# Antibody Fv variants against a Gfo/Idh/MocA family oxidoreductase

The target is a Gfo/Idh/MocA family oxidoreductase from Candidatus Bathyarchaeota archaeon, possibly a single domain of it.

Target sequence: MNTYRGVIIGCGPRAHDHAVAYRNCKQAEFVTVADIDEGRARNFSEKYGVRYYLNAEEMVEQEKPDIVTIATKEEPRCQLTIMAARYGVMAIVAEKPMASNISEARRMVKV

Starting Fv, numbered sequentially along each chain: VH: EVQLVESGGGLVQPGGSLRLSCAASGYTIKRLTINWVRQAPGKGLEWVGWIAARTGLTTYAADFKRRFTFSLDTSKSTAYLQMNSLRAEDTAVYYCAKSGDQYEGGSVYFDVWGQGTLVTVSS VL: DIQLTQSPSSLSASVGDRVTITCSASQDIDKDLNWYQQKPGKAPKVLIYFADTLESGVPSRFSGSGSGTDFTLTISSLQPEDFATYYCQQDWNTPWTFGQGTKVEIK

The two are predicted to dock like this:
Amino acid sequence: MNTYRGVIIGCGPRAHDHAVAYRNCKQAEFVTVADIDEGRARNFSEKYGVRYYLNAEEMVEQEKPDIVTIATKEEPRCQLTIMAARYGVMAIVAEKPMASNISEARRMVKV
Amino acid sequence: EVQLVESGGGLVQPGGSLRLSCAASGYTIKRLTINWVRQAPGKGLEWVGWIAARTGLTTYAADFKRRFTFSLDTSKSTAYLQMNSLRAEDTAVYYCAKSGDQYEGGSVYFDVWGQGTLVTVSS
Amino acid sequence: DIQLTQSPSSLSASVGDRVTITCSASQDIDKDLNWYQQKPGKAPKVLIYFADTLESGVPSRFSGSGSGTDFTLTISSLQPEDFATYYCQQDWNTPWTFGQGTKVEIK
């Protein structure tokens, strides 16, 4: 019995909804979080009892997650989606809207 | 139903050590975050720290992180608080408490508490 | 560390009175404020979390309000079983801290 391993990028207010969704899901859990702001990352880490990173790409590379959840503001969302796709993760969950210059095929990987 | 029961309190001399236990029943301890909160006689509540059983991560309030250590024995469904270099001001009822199962807005509140165990540090 | 200051430190009131307890935070903590009731010799019991959400099983005469730095616990019609000490607790940043408590005595 395997639980899918997720990570959350972005530790702002929206990220809490994603964390709660993971905790209510029987087949998935989130294992780490990342934010460029150490204060936000540490606070989220302490609230949920998970490790944190300050670099999202480093987190994805080290953790090799099945699911990448992108809970950042709109501006970095496109670049983070492209980065996650390069690492071949099983699914990418991103807040709407995604940038129009990303291949629409990647949207099919959503959990 | 989740139930938490503390034990291991007692009388100890200054500079001594004591290990408190928090036994959990009605739930898998591996899904819990166990907080330790103390209350000196006639005083208010003070958070000591927590251990997240999912990851083994610990966080301590600054006053305790050099003298107190949290640990788990999942086979016994029990969390431990090891207290070293005890001082008279550590005299208190010590509670273990779990964080709530639902984190609305990221809330960390304590929904199940044990009844507490008294630690007295006196000559 | 975030300091929480409760007011008043104690009060006496009659059954049926509306009771208001305040909690002031030393910095903006959004709605990351919880309220507990503690009866003598017992562990605390959560009443309200996230400033204004009532815990399951808690009587509706209890309510919470506020955000930022100023928060209020209200008991709309005080009952004899409400004799207790009430604490606020913040969960914005560690260490999680509590207010000093408000003792409510029934006349």

All structures and outcomes here are computed by a prediction model, not measured in an assay.

## 1. Heavy-chain W50 and V108

This variant changes heavy-chain W to R at position 50 (CDR-H2) and V to Y at position 108 (CDR-H3). W50 lies against target E46, K47 and G49, and V108 against target K47.

Predicted affinity drops sharply from the starting design. The model cannot place the variant reliably, so its contacts are unknown. Arginine may be repelled by target K47, or tyrosine may crowd it.

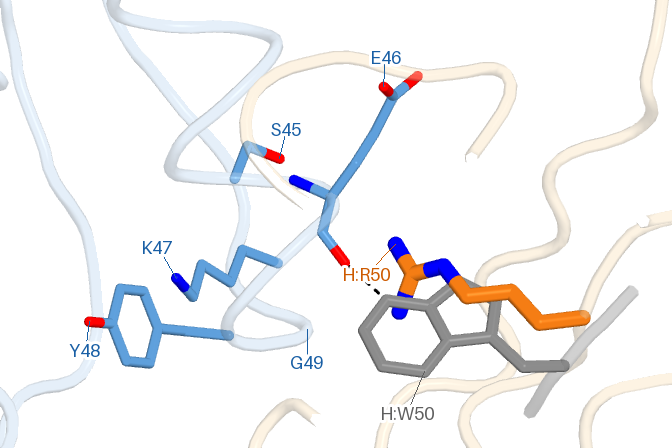
Heavy-chain W to R at position 50 near target E46, K47 and G49, with the old side chain gray, the new one orange and target residues blue. Throughout, dashed lines are the polar contacts of just the one model drawn; a bond that most other predictions lack is treated as absent in the text.

## 2. Heavy-chain G106 and light-chain T94

Heavy-chain G becomes D at position 106 (CDR-H3), and light-chain T becomes R at position 94 (CDR-L3). The G106 backbone hydrogen-bonds to target K47, while T94 touches and hydrogen-bonds to target E46.

The variant is dropped, with far worse predicted binding and no dependable pose. Both new charges complement their target neighbours on paper, but either side chain may be too large for its site.

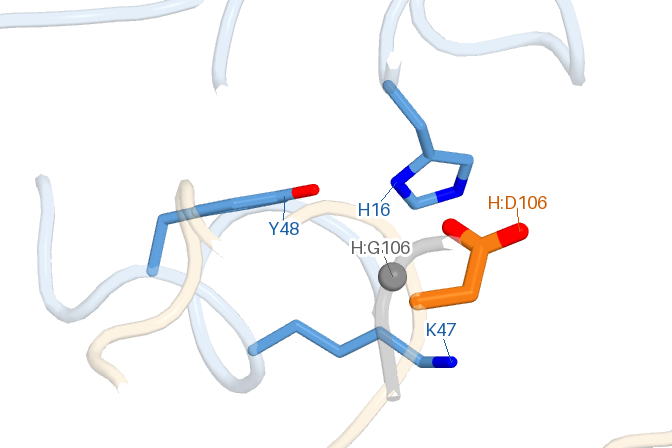
Heavy-chain G to D at position 106, laid onto the earlier pose near target H16, K47 and Y48.

## 3. Heavy-chain R54 and T59

The changes are heavy-chain R to E at position 54 and T to H at position 59, both in CDR-H2. R54 rests against target R23 despite their like charges, and T59 grazes target E46.

Applied to the best design so far, the pair strongly disfavors predicted binding. The pose is uncertain, and this variant alone cannot show which change is responsible.

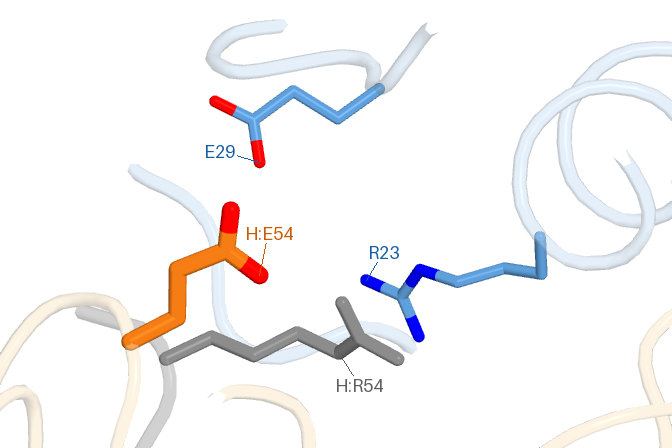
Heavy-chain R to E at position 54, with target R23 and E29.

## 4. Heavy-chain R54

Heavy-chain R to E at position 54 now comes alone, reversing the charge beside target R23.

Predicted affinity is again far down, with no trustworthy pose. This change is therefore enough to do the damage, although it removes an apparent repulsion. Arginine may supply something glutamate cannot, such as reach or attraction to nearby target E29.

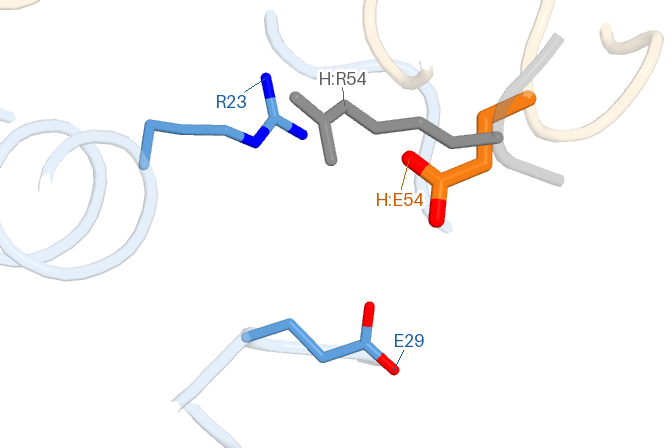
The single heavy-chain change R to E at position 54, near target R23 and E29.

## 5. Heavy-chain L57

Heavy-chain L becomes Y at position 57 (CDR-H2). The leucine sits against V50 and R51 in a target loop.

The variant is set aside, as it is predicted to bind far worse. No clear pose emerges. A compact aliphatic side chain plausibly fits against target V50 better than a long, rigid ring.

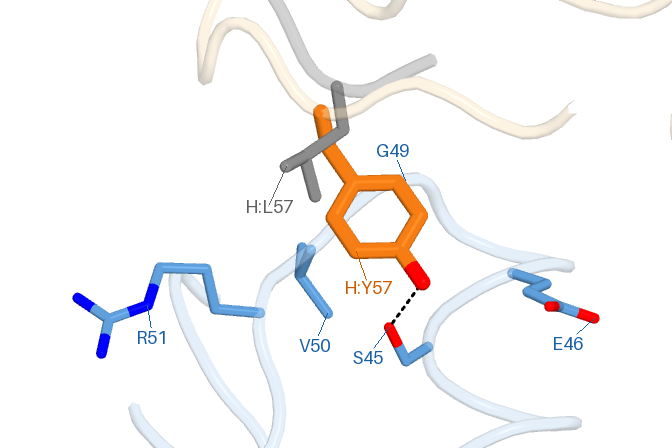
Heavy-chain L to Y at position 57, with target G49, V50 and R51.

## 6. Heavy-chain L57 and G106

This variant changes heavy-chain L to W at position 57 and G to T at position 106. L57 contacts target V50 and R51, and the G106 backbone bonds to target K47.

Together they disfavor predicted binding, plainly but less severely than the earlier changes. The pose remains unresolved. Another aromatic may fit poorly at 57, or branched threonine may strain a loop shaped around glycine.

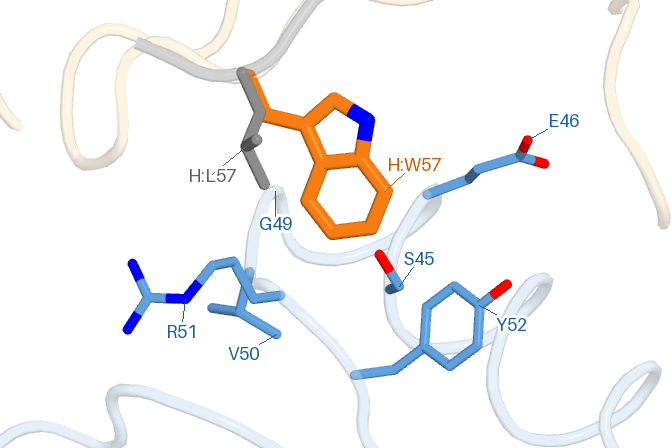
Heavy-chain L to W at position 57, laid onto the earlier pose beside target V50 and R51.

## 7. Light-chain T94

Light-chain T becomes Y at position 94, replacing the small residue that touches and hydrogen-bonds to target E46.

Predicted affinity falls steeply, and the model finds no convincing placement. Tyrosine keeps a hydroxyl but holds it much farther out. Together with the arginine in variant 2, this suggests little room at this position.

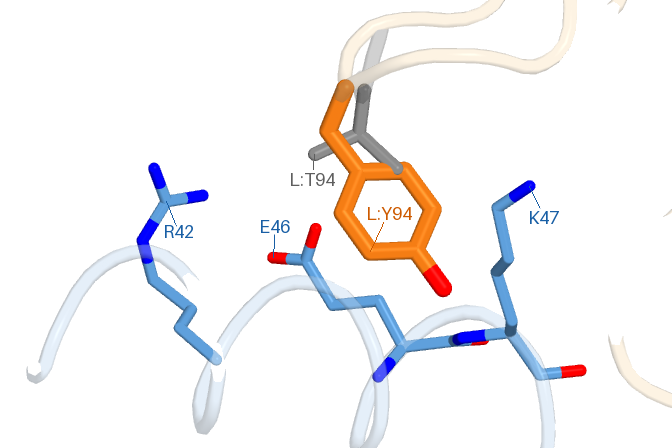
Light-chain T to Y at position 94, laid onto the earlier pose near target R42, E46 and K47.

## 8. Heavy-chain R54

Heavy-chain R becomes A at position 54, removing both the charge and most of the side chain that meets target R23.

This variant is discarded for far worse predicted binding, without a reliable pose. Since a neutral residue also fares badly, the result with glutamate probably reflects loss of the arginine and not just the added negative charge.

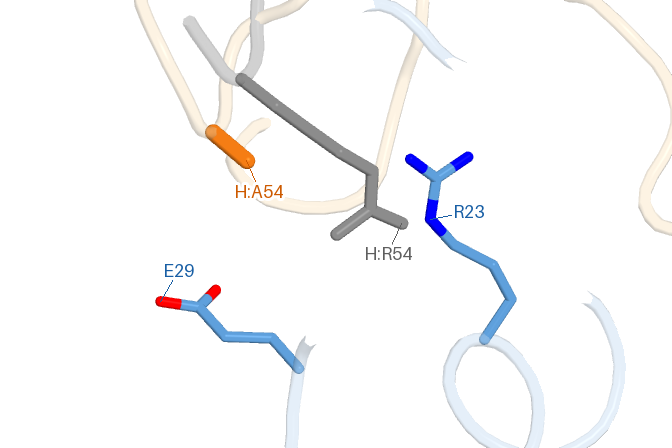
Heavy-chain R to A at position 54, with target R23 and E29.

## 9. Heavy-chain Y103 and G106

The changes are heavy-chain Y to F at position 103 and G to E at position 106, both in CDR-H3. Y103 brushes target V20 and R23, and G106 bonds through its backbone to target K47.

On the best design so far, they heavily disfavor predicted binding and leave the pose in doubt. Replacing glycine is the larger structural change and the likelier cause, though it is not isolated.

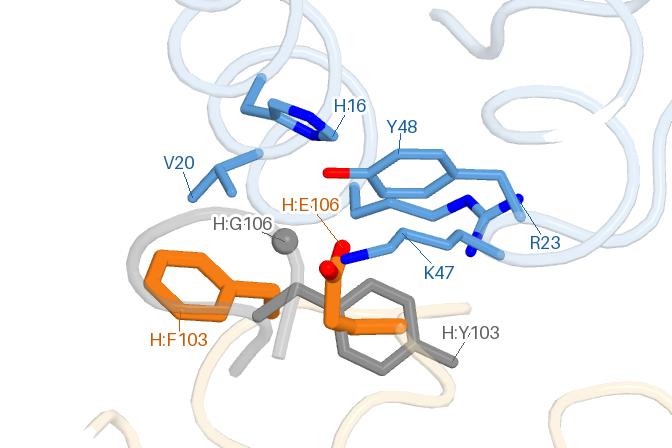
Heavy-chain G to E at position 106 and Y to F at position 103, laid onto the earlier pose near target V20, R23 and K47.

## 10. Heavy-chain L57 and G106

Heavy-chain L to Y at position 57 is paired with G to S at position 106. The original residues meet target V50 and R51, and target K47, respectively.

Predicted affinity is far lower, and the placement is unreliable. The tyrosine causes a large loss by itself, so this says little about serine except that it offers no rescue.

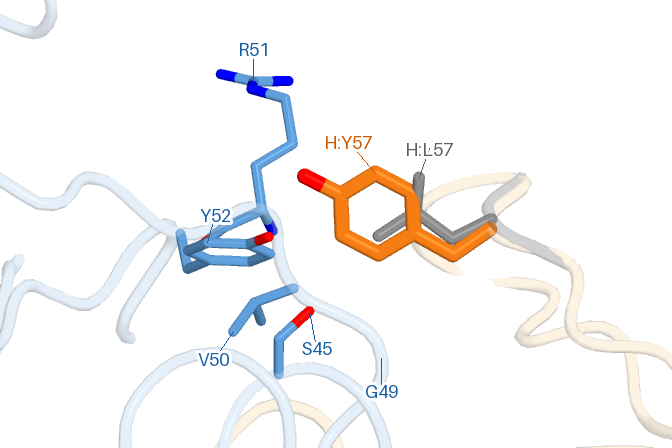
Heavy-chain L to Y at position 57, laid onto the earlier pose near target G49, V50 and R51.

## 11. Heavy-chain R54 and light-chain N93

Heavy-chain R becomes A at position 54, and light-chain N becomes G at position 93 (CDR-L3). R54 lies against target R23, and N93 hydrogen-bonds to target N43.

The variant is dropped, with much weaker predicted binding and no settled pose. Glycine cannot make a side-chain hydrogen bond, but the alanine alone suffices to explain the outcome.

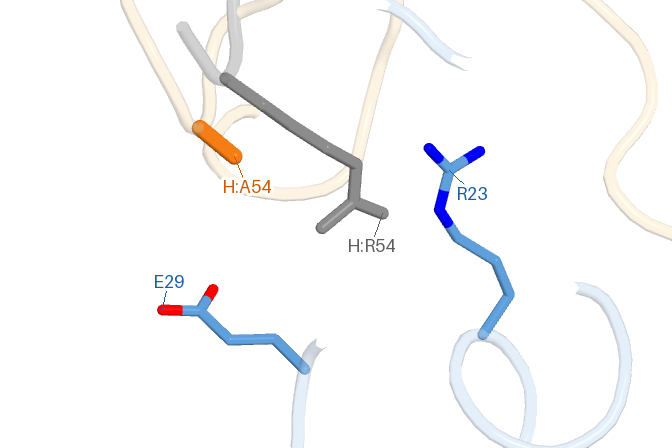
Heavy-chain R to A at position 54, shown beside target R23 and E29.

## 12. Heavy-chain T59

Heavy-chain T becomes S at position 59, removing a methyl group from a residue in only glancing contact with target E46.

Applied to the best design so far, still the starting Fv, the change favors predicted binding and is carried forward. S59 hydrogen-bonds to target E46. Heavy-chain W50 gains hydrogen bonds to E46, including its backbone, while light-chain T94 loses its bond. Removing the methyl probably lets the glutamate settle among better-placed heavy-chain donors.

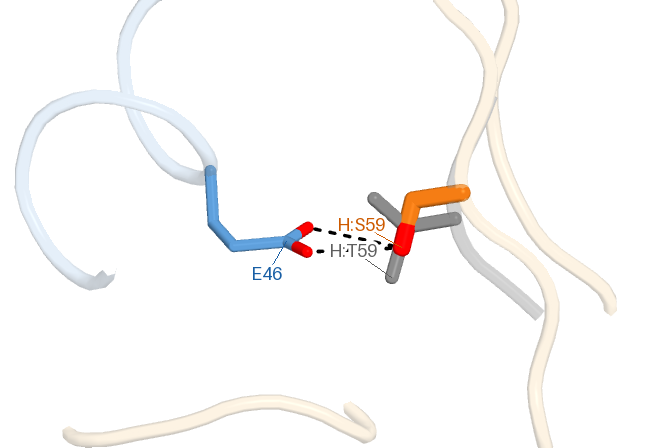
Heavy-chain T to S at position 59, with target E46.

## 13. Heavy-chain S99 and light-chain D32

Heavy-chain S becomes N at position 99 (CDR-H3), and light-chain D becomes Y at position 32 (CDR-L1). S99 has no consistent target contact, whereas D32 forms a salt bridge with target K47.

Predicted affinity rises, making this the best design so far. N99 lightly touches target K47, and Y32 skims target H16 and K47. Light-chain D91 now forms a salt bridge with K47, which may offset the one lost. Neither change can be credited separately.

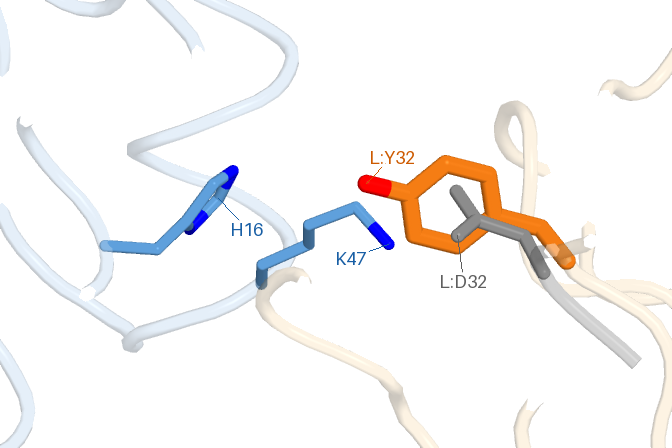
Light-chain D to Y at position 32, with target H16 and K47.

## 14. Heavy-chain Y103 and G105

This variant changes heavy-chain Y to F at position 103 and G to P at position 105, both in CDR-H3. In the best design so far, Y103 rests on target V20, and the G105 backbone hydrogen-bonds to target H16.

The variant brings no clear gain or loss in predicted binding and is not kept. F103 has no lasting contact, while P105 lies against target H16 and V20. Light-chain D91 loses its salt bridge, and heavy-chain R54 is no longer close to the like charge of target R23. Gains and losses may roughly cancel.

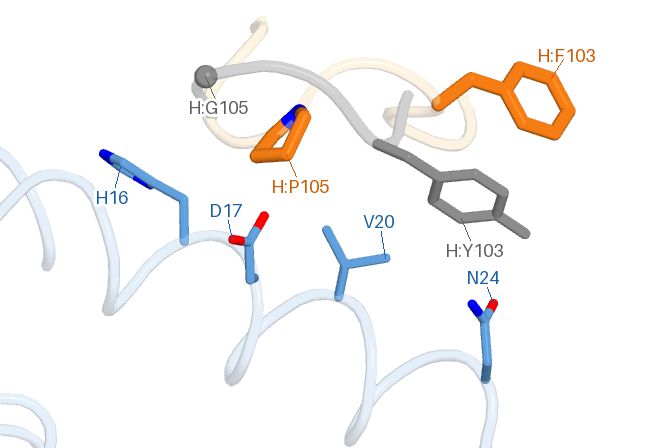
Heavy-chain Y to F at position 103 and G to P at position 105, near target H16 and V20.

## 15. Heavy-chain Y103

Heavy-chain Y to F at position 103 comes alone, taking the hydroxyl off the ring that contacts target V20.

The change is about neutral for predicted binding, so the best design so far stands. F103 meets target Y48 instead. The hydroxyl appears dispensable here, which also points toward position 106 as the problem in variant 9.

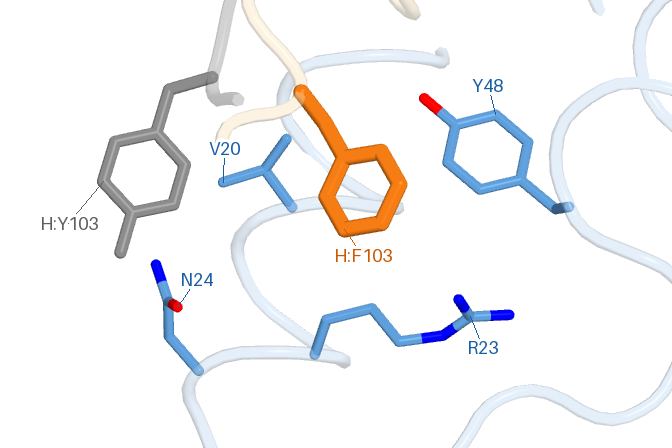
Heavy-chain Y to F at position 103, with target V20, R23 and Y48.

## 16. Heavy-chain T33 and G105

Heavy-chain T becomes I at position 33 (CDR-H1), and G becomes P at position 105. T33 only grazes target Y48, and the G105 backbone bonds to target H16.

Predicted affinity goes up, and both changes are kept. I33 sits firmly against target Y48, P105 just brushes target H16, and light-chain W96 regains contact with target K47. Heavy-chain Y103 leaves target V20, the light-chain D91 salt bridge goes, and heavy-chain R54 again moves clear of target R23. Nonpolar isoleucine plausibly suits the tyrosine ring, but neither change is tested alone.

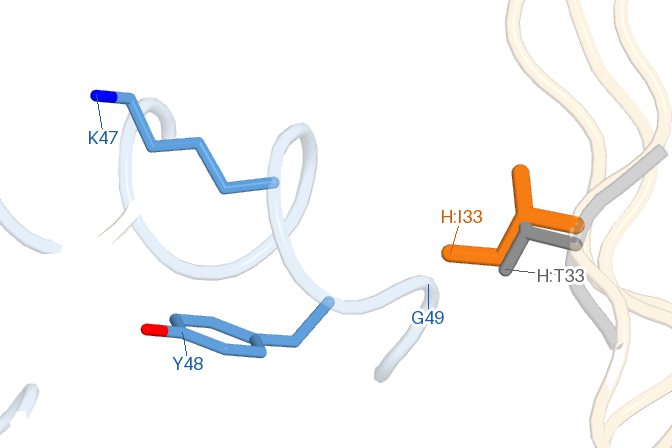
Heavy-chain T to I at position 33, with target K47, Y48 and G49.

## The final design and what the target wants

Variant 16 is the best overall, with far better predicted binding than the start and a moderately confident interface. It carries heavy-chain I33, S59, N99 and P105 and light-chain Y32.

Final Fv: VH: EVQLVESGGGLVQPGGSLRLSCAASGYTIKRLIINWVRQAPGKGLEWVGWIAARTGLTSYAADFKRRFTFSLDTSKSTAYLQMNSLRAEDTAVYYCAKNGDQYEPGSVYFDVWGQGTLVTVSS VL: DIQLTQSPSSLSASVGDRVTITCSASQDIDKYLNWYQQKPGKAPKVLIYFADTLESGVPSRFSGSGSGTDFTLTISSLQPEDFATYYCQQDWNTPWTFGQGTKVEIK

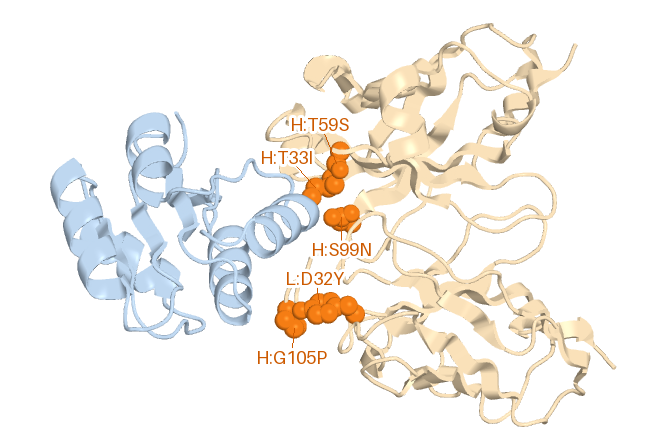
The final complex, with the target pale blue, the binder pale orange and the side chains that differ from the start as orange spheres.

The predictions favor a close fit around the target helix bearing N43, E46, K47 and Y48. Target E46 takes hydrogen bonds from heavy-chain W50 and a small hydroxyl residue at heavy-chain 59. Target K47 is held by the backbones of heavy-chain G106 and light-chain D91, flanked by nonpolar heavy-chain V108 and light-chain W96, and needs no salt bridge in this design. Target Y48 appears to suit a hydrophobic residue at heavy-chain 33, and target N43 bonds to light-chain N93 and the W92 backbone.

Beyond the helix, heavy-chain A52 and T55 meet target G49, and leucine at heavy-chain 57 covers target V50. Arginine is favored at heavy-chain 54, where it ends up forming a salt bridge with target E29 and a hydrogen bond to the target F30 backbone. Target R23 pairs with heavy-chain D101.

The predictions argue against aromatics at heavy-chain 57, bulk at light-chain 94 and removing heavy-chain R54 because of an apparent charge clash. They also favor keeping glycine at heavy-chain 106, with less certainty, since every replacement there came with another change.